# Designing a minibinder for an NPH3 domain-containing protein

The target is an NPH3 domain-containing protein from Mesangiospermae, possibly just one domain of it.

Target sequence: KKMEPRQEHEKRVVLETIVSLLPREKNTMSVSFLSMLLRAAIYLDTSLACRLDLETRMAAQLGQAVLDDLLIPSSSPEGAGTAYDVDAVQRILAGYLENEGEATRLDYNTDDDFASAASPPNDVGPVGKLMESYLAEISSDVNLPVDKFTGLAELIPERARFNEDGMYRAIDIYLKVRSLNSIFIRLLVVYKCSNVMDGLGRRIRRWARARGRRCAA

Starting binder: SDPERFFKALEKAADPSSHKAPDPEAIARRLVLQFVKKYKKHKSHRDHGDHGDHGDHDDDDDDEEFRRFGEAMILRVFDLGLDYIDDLDEKRRR

Co-folded model of the target and the binder:
């Protein structure tokens, strides 16, 4: 339903004011609440600063998010645009990973304690599974460019990748929906999104070191 | 009690029949700052610890309840702000 420009502007300012004043500490607001505010911010066409602020807040708590929290609509879904704002999710994931790097450095100030190595940082495993689910969800959008799909997949750190079944499913959907004209593009997507080639390299090195002791499978 | 008092102040400030027609931004700013002030009081009370023993209590349940209360208050502020703007727009069309 169409809003008058003055009415739209006034509602936009109310939301921007609310967001600008929210407490900065993480865990003050749930991820689902922040996601709802972000969707409202997109609907009301708020400033970029307002939307990035909400994304930054979500990034700080990404370990607590579920898939629905990341299904952020595009500002302009019409025409050749994607249904979901993949760039926003990429920024959120990048922000989360930056925050985890700081937390990891603080935890590593215990220099000689095996416990810091045995105590994995802050649930990165669930974020990996979450991102695989997100990639599978967006993979059917024919308008999603390869570089956005692969760029997001490449951000998932190795320590958050378990068996990658979700990643292979997302890749399979992505490639099925699109033209299969280039074997090199298909291989590039697999290479960039999964650990297949990195895992093969590690298996070869492990086999070479263990040769003469155990038969490599 | 606190939510009721807070919302009554919002309704009074947003009354379109008031001779002072308040700016929707100013209303939202005032009300969110009231929430932030209550939030800082809540956090400060826990941090200073009138209670000498922190080990036995589960602070997560209290924090979760306060969080849900804060979310409800902020959502209510947003809804009332939007309703006020809709009422203003209707009066402008007359």
């Amino acid at each position: 339903k169409k809003m008058e420009p003055r009415q739209e502007h006034e509602k936009r300012v109310v939301l921007e004011t609310i967001v600008s004043l929210l407490p900065r500490e993480k865990n003050t607001m749930s991820v689902s609440f922040l996601s709802m505010l972000l969707r409202a911010a997109i609907y009301l066409d708020t400033s970029l600063a307002c939307r990035l602020d909400l994304e930054t807040r979500m990034a700080a708590q990404l370990g607590q998010a579920v898939l629905d929290d990341l299904l952020i609509p595009s500002s302009s879904p019409e025409g050749a645009g994607t249904a979901y704002d993949v760039d926003a999710v990429q920024r959120i994931l990048a922000g989360y990973l930056e925050n985890e790097g700081e937390a990891t450095r603080l935890d590593y100030n215990t220099d000689d304690d095996f416990a810091s190595a045995a105590s994995p940082p802050n649930d990165v495993g669930p974020v990996g599974k979450l991102m695989e689910s997100y990639l599978a969800e967006i993979s059917s959008d024919v308008n999603l460019p390869v570089d956005k799909f692969t760029g997001l997949a490449e951000l998932i750190p190795e320590r958050a990748r378990f068996n990658e079944d979700g990643m292979y499913r997302a890749i399979d959907i992505y490639l099925k929906v699109r033209s299969l004209n280039s074997i090199f593009i298909r291989l590039l997507v697999v290479y960039k999104c999964s650990n297949v080639m990195d895992g093969l390299g590690r298996r070869i090195r492990r086999w070479a070191r263990a040769r003469g002791r155990r038969c490599a499978a | 009690s606190d939510p009721e008092r807070f919302f009554k102040a919002l309704e009074k400030a947003a009354d379109p029949s008031s001779h002072k027609a308040p700016d929707p931004e100013a209303i939202a700013r005032r009300l969110v700052l009231q929430f932030v002030k209550k939030y800082k009081k809540h956090k400060s009370h826990r941090d200073h610890g009138d209670h000498g023993d922190h080990g036995d209590h589960d602070d997560d349940d209290d924090d979760e309840e306060f969080r849900r209360f804060g979310e409800a208050m902020i959502l209510r502020v947003f809804d009332l702000g939007l309703d006020y703007i809709d009422d203003l727009d209707e009066k402008r069309r007359r």

Every structure and binding outcome here comes from prediction; nothing was measured.

## 1. E71Y/R92L

What happens when two charged residues in the binder's third helix become tyrosine and leucine?

Predicted affinity decreases, so the starting design remains the baseline. Neither sequence has a reliably modelled placement on the target, leaving no contacts to explain the drop.

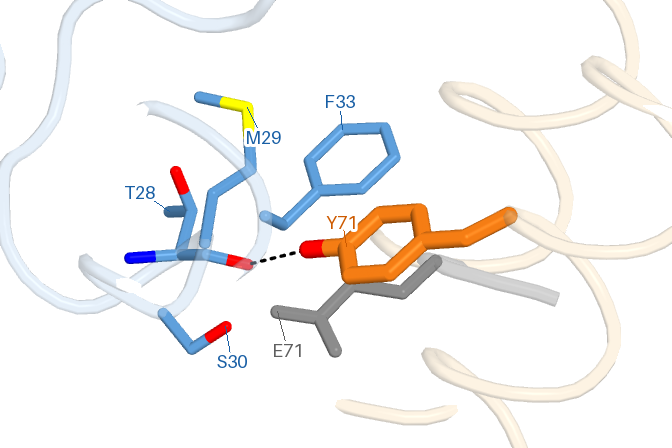
E71Y near target Thr28, Met29, Ser30 and Phe33, with the old side chain gray, the new one orange and target residues blue. Each close-up shows one of several predicted models, with close polar atoms joined by dashes; the text counts only contacts that most of the models share.

## 2. L75Y/R92M

How does that helix fare with tyrosine at 75 and methionine at 92?

The variant ranks lower. It adds aromatic bulk and removes a positive charge, but with its placement still uncertain, neither effect can be assessed.

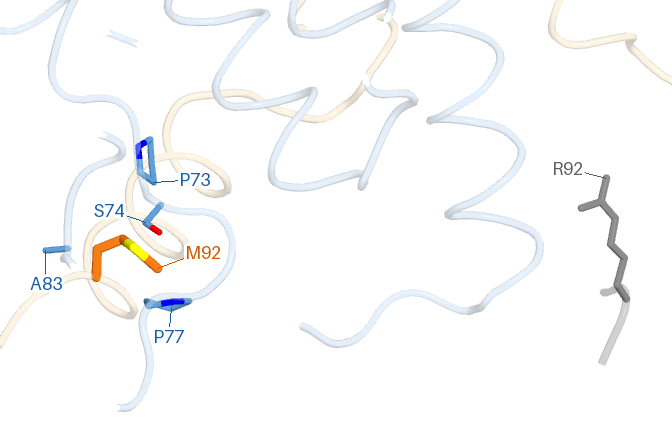
R92M near target Pro73, Ser74, Pro77 and Ala83, with the old binder overlaid on the new pose.

## 3. E71W/I85Y

What follows from putting two large aromatics on helix 3?

Again, predicted affinity decreases. Tryptophan and tyrosine offer broad surfaces for burial, yet no dependable binding arrangement emerges.

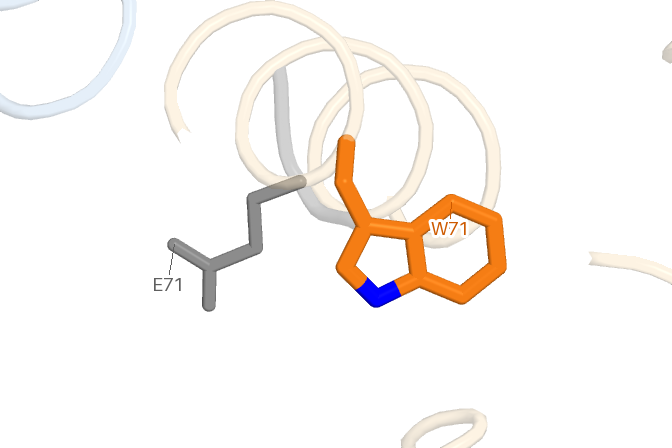
E71W, with the old binder overlaid on the new pose and no target residue close enough to draw.

## 4. R29V/V36I

What is the effect of making binder helix 2 more hydrophobic?

This variant also ranks lower and is dropped. The interface remains unresolved, so contacts offer no explanation.

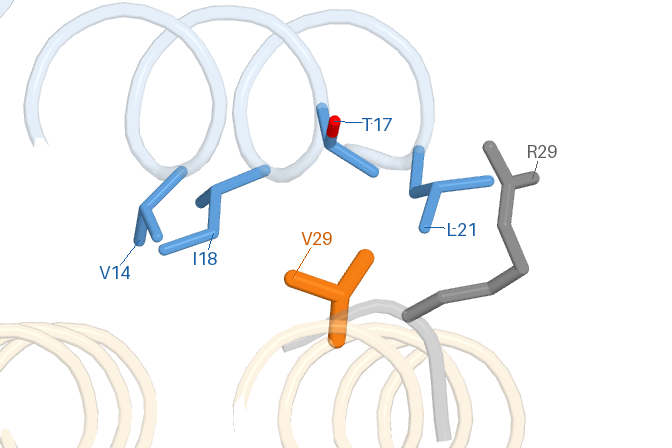
R29V near target Val14, Thr17, Ile18 and Leu21.

## 5. G70M/L75A/K91R

How does helix 3 respond when one side chain grows, another shrinks and a third keeps its charge?

Predicted affinity increases sharply, making this the baseline. A well-defined complex appears, with binder helices 2 and 3 against the target.

The new side chains touch little: Met70 grazes target Met29, Ala75 brushes target Phe33, and Arg91 has no consistent partner. Methionine may steady the helix better than glycine, and alanine may let it approach more closely, but the contributions cannot be separated.

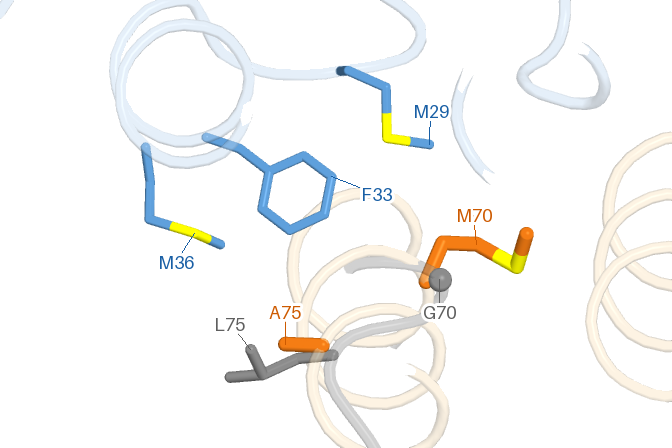
L75A and G70M near target Met29, Phe33 and Met36.

## 6. A75F/F78I

What if helix 3 gains a ring at 75 and loses one at 78?

The variant ranks far lower, and its placement becomes uncertain. Baseline Phe78 rests against target Leu15, Ile18, Ala40 and Leu44, a hydrophobic patch that β-branched isoleucine may fit poorly. Alternatively, Phe75 may crowd target Phe33.

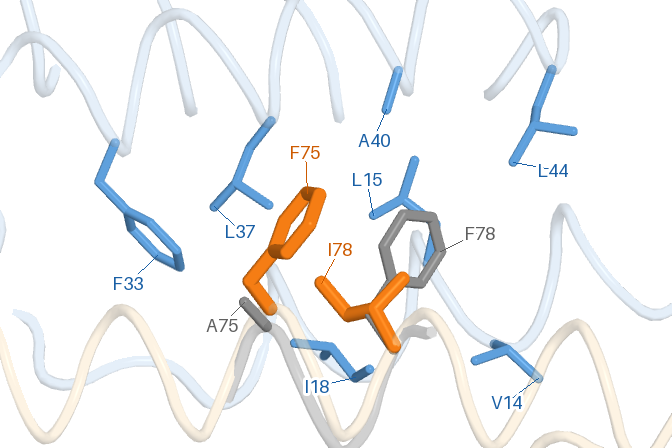
F78I and A75F near target Leu15, Ile18, Phe33, Leu37, Ala40 and Leu44.

## 7. Y39T/E71I

What do β-branched residues in helices 2 and 3 do?

They bring a large decrease in predicted affinity, with no trustworthy complex. Baseline Tyr39 lies against target Pro23 and Thr28, which threonine may be too short to reach. Binder Glu71 hydrogen-bonds to target Ser30, including its backbone, and isoleucine's side chain cannot. Either loss could matter.

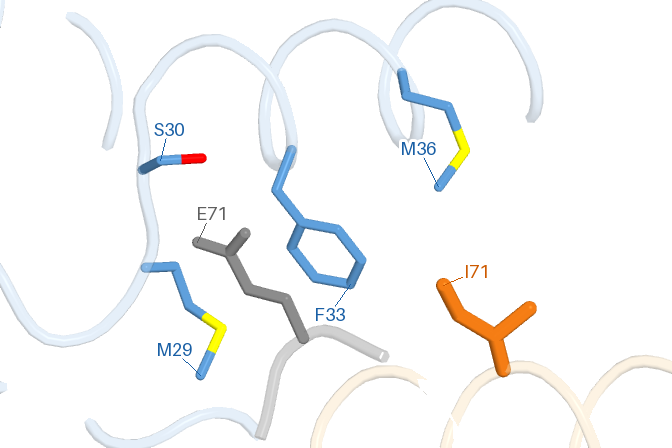
E71I near target Met29, Ser30, Phe33 and Met36, overlaid on the baseline pose.

## 8. R67F/F78N

How does helix 3 fare with an aromatic at 67 and an amide at 78?

It yields a much lower-ranking design with no settled interface. Asn78 would put a polar group against hydrophobic target Leu15 and Ile18, a plausible penalty. Rigid Phe67 also replaces a flexible arginine that follows the target's Thr28–Ser30 loop.

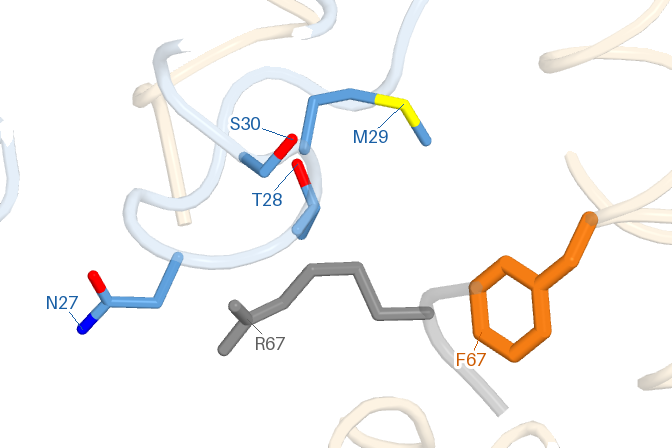
R67F near target Asn27, Thr28, Met29 and Ser30, overlaid on the baseline pose.

## 9. R29W/V32I/A75F

What comes of adding hydrophobic bulk to both helices?

Predicted affinity decreases steeply, and the binder's position is no longer clear. In the baseline, Arg29 contacts target Thr17 and Leu21, while Val32 meets target Ile18 and Leu21. Larger residues could disturb that fit. Phe75 is shared with variant 6, making it a suspect, though an unproven one.

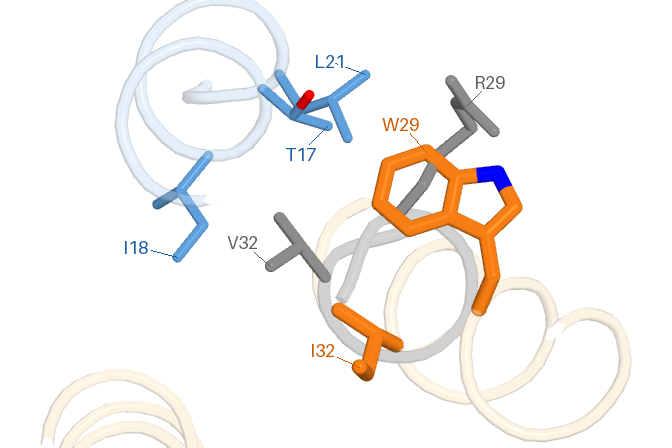
R29W and V32I near target Thr17, Ile18 and Leu21, overlaid on the baseline pose.

## 10. V32A/R93Y

What happens with a smaller residue in helix 2 and tyrosine near the binder's C-terminus?

The design ranks far lower and lacks a reliable placement. Ala32 offers less surface to target Ile18 and Leu21, while Tyr93 cannot reproduce arginine's salt bridge with target Glu4. Both may contribute.

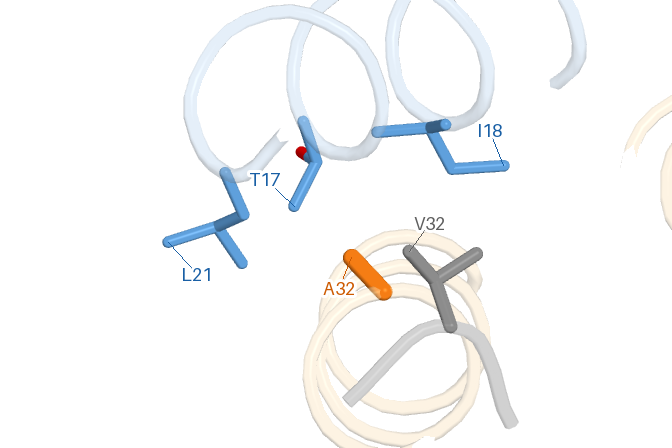
V32A near target Thr17, Ile18 and Leu21.

## 11. E71D/F78L

What is the effect of a shorter acid and an aliphatic replacement for phenylalanine in helix 3?

Predicted affinity increases, and both substitutions join the baseline. Asp71 preserves the hydrogen bonds to target Ser30 and the contact with target Phe33. Leu78 keeps target Leu15 and Ile18 but gives up Ala40 and Leu44.

Helix 2 also adjusts. Binder Pro24 gains target Glu10 and Val13, and binder Ala28 gains target Val14. Binder Glu25 loses target Val13 and Thr17, and binder Arg29 loses Thr17 too. The smaller pair may seat the helices better, though neither substitution can be credited alone.

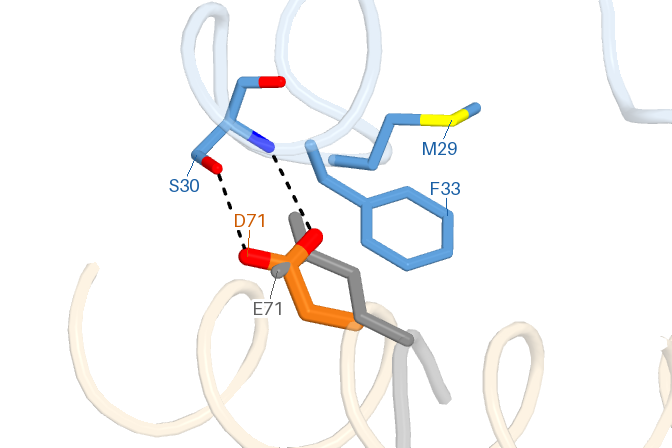
E71D near target Met29, Ser30 and Phe33.

## 12. A13G/R67Q

How does the baseline respond to glycine in helix 1 and glutamine in helix 3?

It ranks much lower with them. Gln67 retains arginine's contacts with target Asn27 and Met29 and adds a hydrogen bond to the Asn27 backbone. However, binder Phe35 loses target Leu22 and Pro23. Position 13 has no persistent target contact before or after, so glycine may act indirectly by loosening the fold.

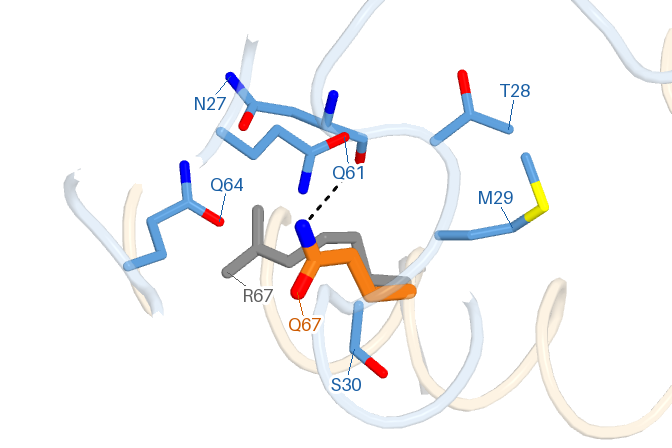
R67Q near target Asn27, Thr28, Met29 and Ser30.

## 13. V32M/Y39F/R67Q

What does Gln67 do alongside two substitutions in helix 2?

Predicted affinity is essentially unchanged, and the baseline stays. Met32 keeps target Ile18 and Leu21 and adds Leu22. Phe39 retains target Pro23 and Thr28 but loses tyrosine's hydrogen bond to target Glu25. Gln67 hydrogen-bonds to the backbone of target Asn27 and Met29. Losses may offset these gains: binder Arg29 leaves target Leu21, and binder Phe35 leaves target Leu22.

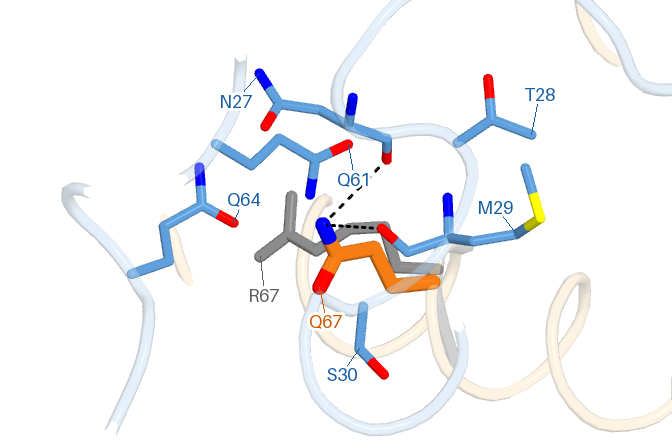
R67Q beside target Asn27, Thr28, Met29 and Ser30.

## 14. L78F/D86P

What if helix 3 regains Phe78 and takes a proline at 86?

A large decrease in predicted affinity follows, and the complex becomes uncertain. Phe78 was compatible with a well-defined interface in variant 5, so proline is the likelier cause. It disrupts helical backbones and removes Asp86's hydrogen bond to target Gln7 and salt bridge with target Lys11.

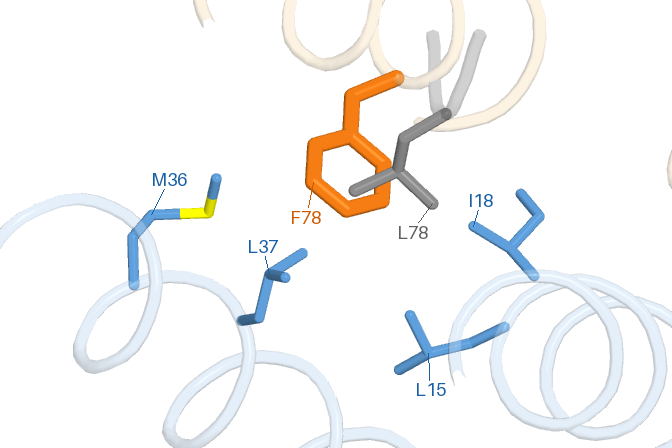
L78F near target Leu15, Ile18, Met36 and Leu37, overlaid on the baseline pose.

## 15. A28T/A75S

What happens when alanines in helices 2 and 3 give way to hydroxyl-bearing residues?

The variant ranks far lower. Binder Thr28 keeps target Val14 and Thr17 and adds Ile18, while Ser75 still meets target Phe33. Elsewhere, binder Phe66 gains target Thr28, but binder Phe35 loses target Leu22 and Pro23, and binder Tyr39 also loses Pro23. The hydroxyls may suit these largely nonpolar surfaces poorly, or threonine's bulk may shift helix 2.

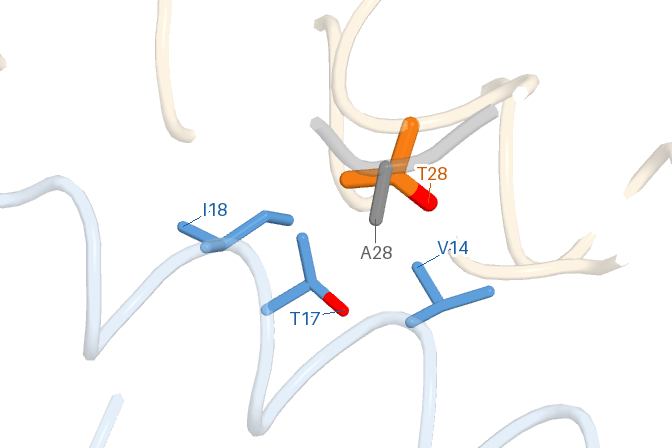
A28T near target Val14, Thr17 and Ile18.

## 16. V32M/R67Q

How do Met32 and Gln67 fare with binder Tyr39 retained?

The ranking stays about level, so the baseline is kept. Met32 again adds target Leu22, and Gln67 hydrogen-bonds to the target's Asn27 backbone. Binder Arg29 and Phe35 again lose target Leu21 and Leu22, respectively. Comparison with variant 13 suggests that Tyr39's hydroxyl matters little in this setting.

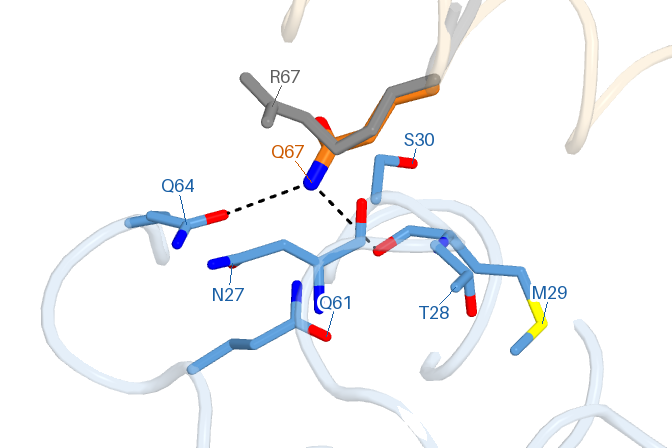
R67Q next to target Asn27, Thr28, Met29 and Ser30.

## What the predictions favor

Variant 11 is the best overall, ranking far above the start and carrying G70M/E71D/L75A/F78L/K91R.

Final binder: SDPERFFKALEKAADPSSHKAPDPEAIARRLVLQFVKKYKKHKSHRDHGDHGDHGDHDDDDDDEEFRRFMDAMIARVLDLGLDYIDDLDERRRR

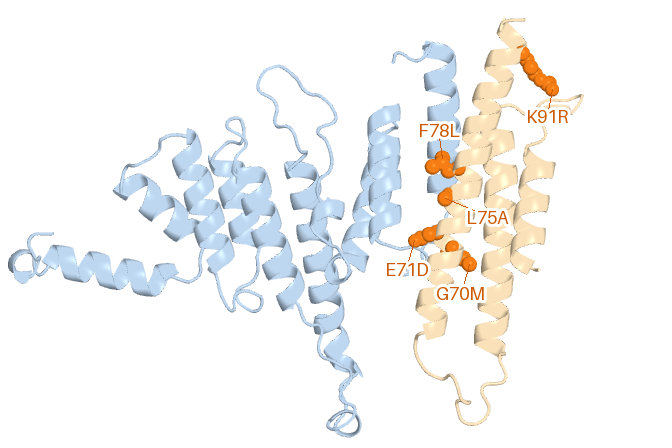
The final complex, with the target pale blue, the binder pale orange and side chains that differ from the start as orange spheres.

The predictions favor a hydrophobic core of modest side chains. Binder Ala28, Val32, Ile74, Ala75, Val77, Leu78, Leu82 and Ile85 together cover target Val14, Leu15, Ile18, Leu21, Leu22, Met29 and Phe33. Alanine appears to suit positions 28 and 75, leucine suits 78, and 32 accepts valine or methionine. Aromatics at binder positions 35 and 39 cover the target loop around Pro23; both large drops with resolved contacts involve losing Phe35's hold there.

Around this core, the model pairs polar groups: binder Asp71 with target Ser30, binder Asp86 with target Gln7 and Lys11, binder Lys43 with target Glu25, and binder Arg92 with target Glu10, despite nearby target Arg6. Binder position 67 accommodates arginine or, alongside Met32, glutamine.

Since substitutions always come in groups, the cautions are tentative. The predictions disfavor bulk at binder position 75, polar residues at 28, 75 or 78, loss of the acid at 71, and glycine or proline introduced within helices. Extra contacts at one residue appear to help little when packing elsewhere is lost.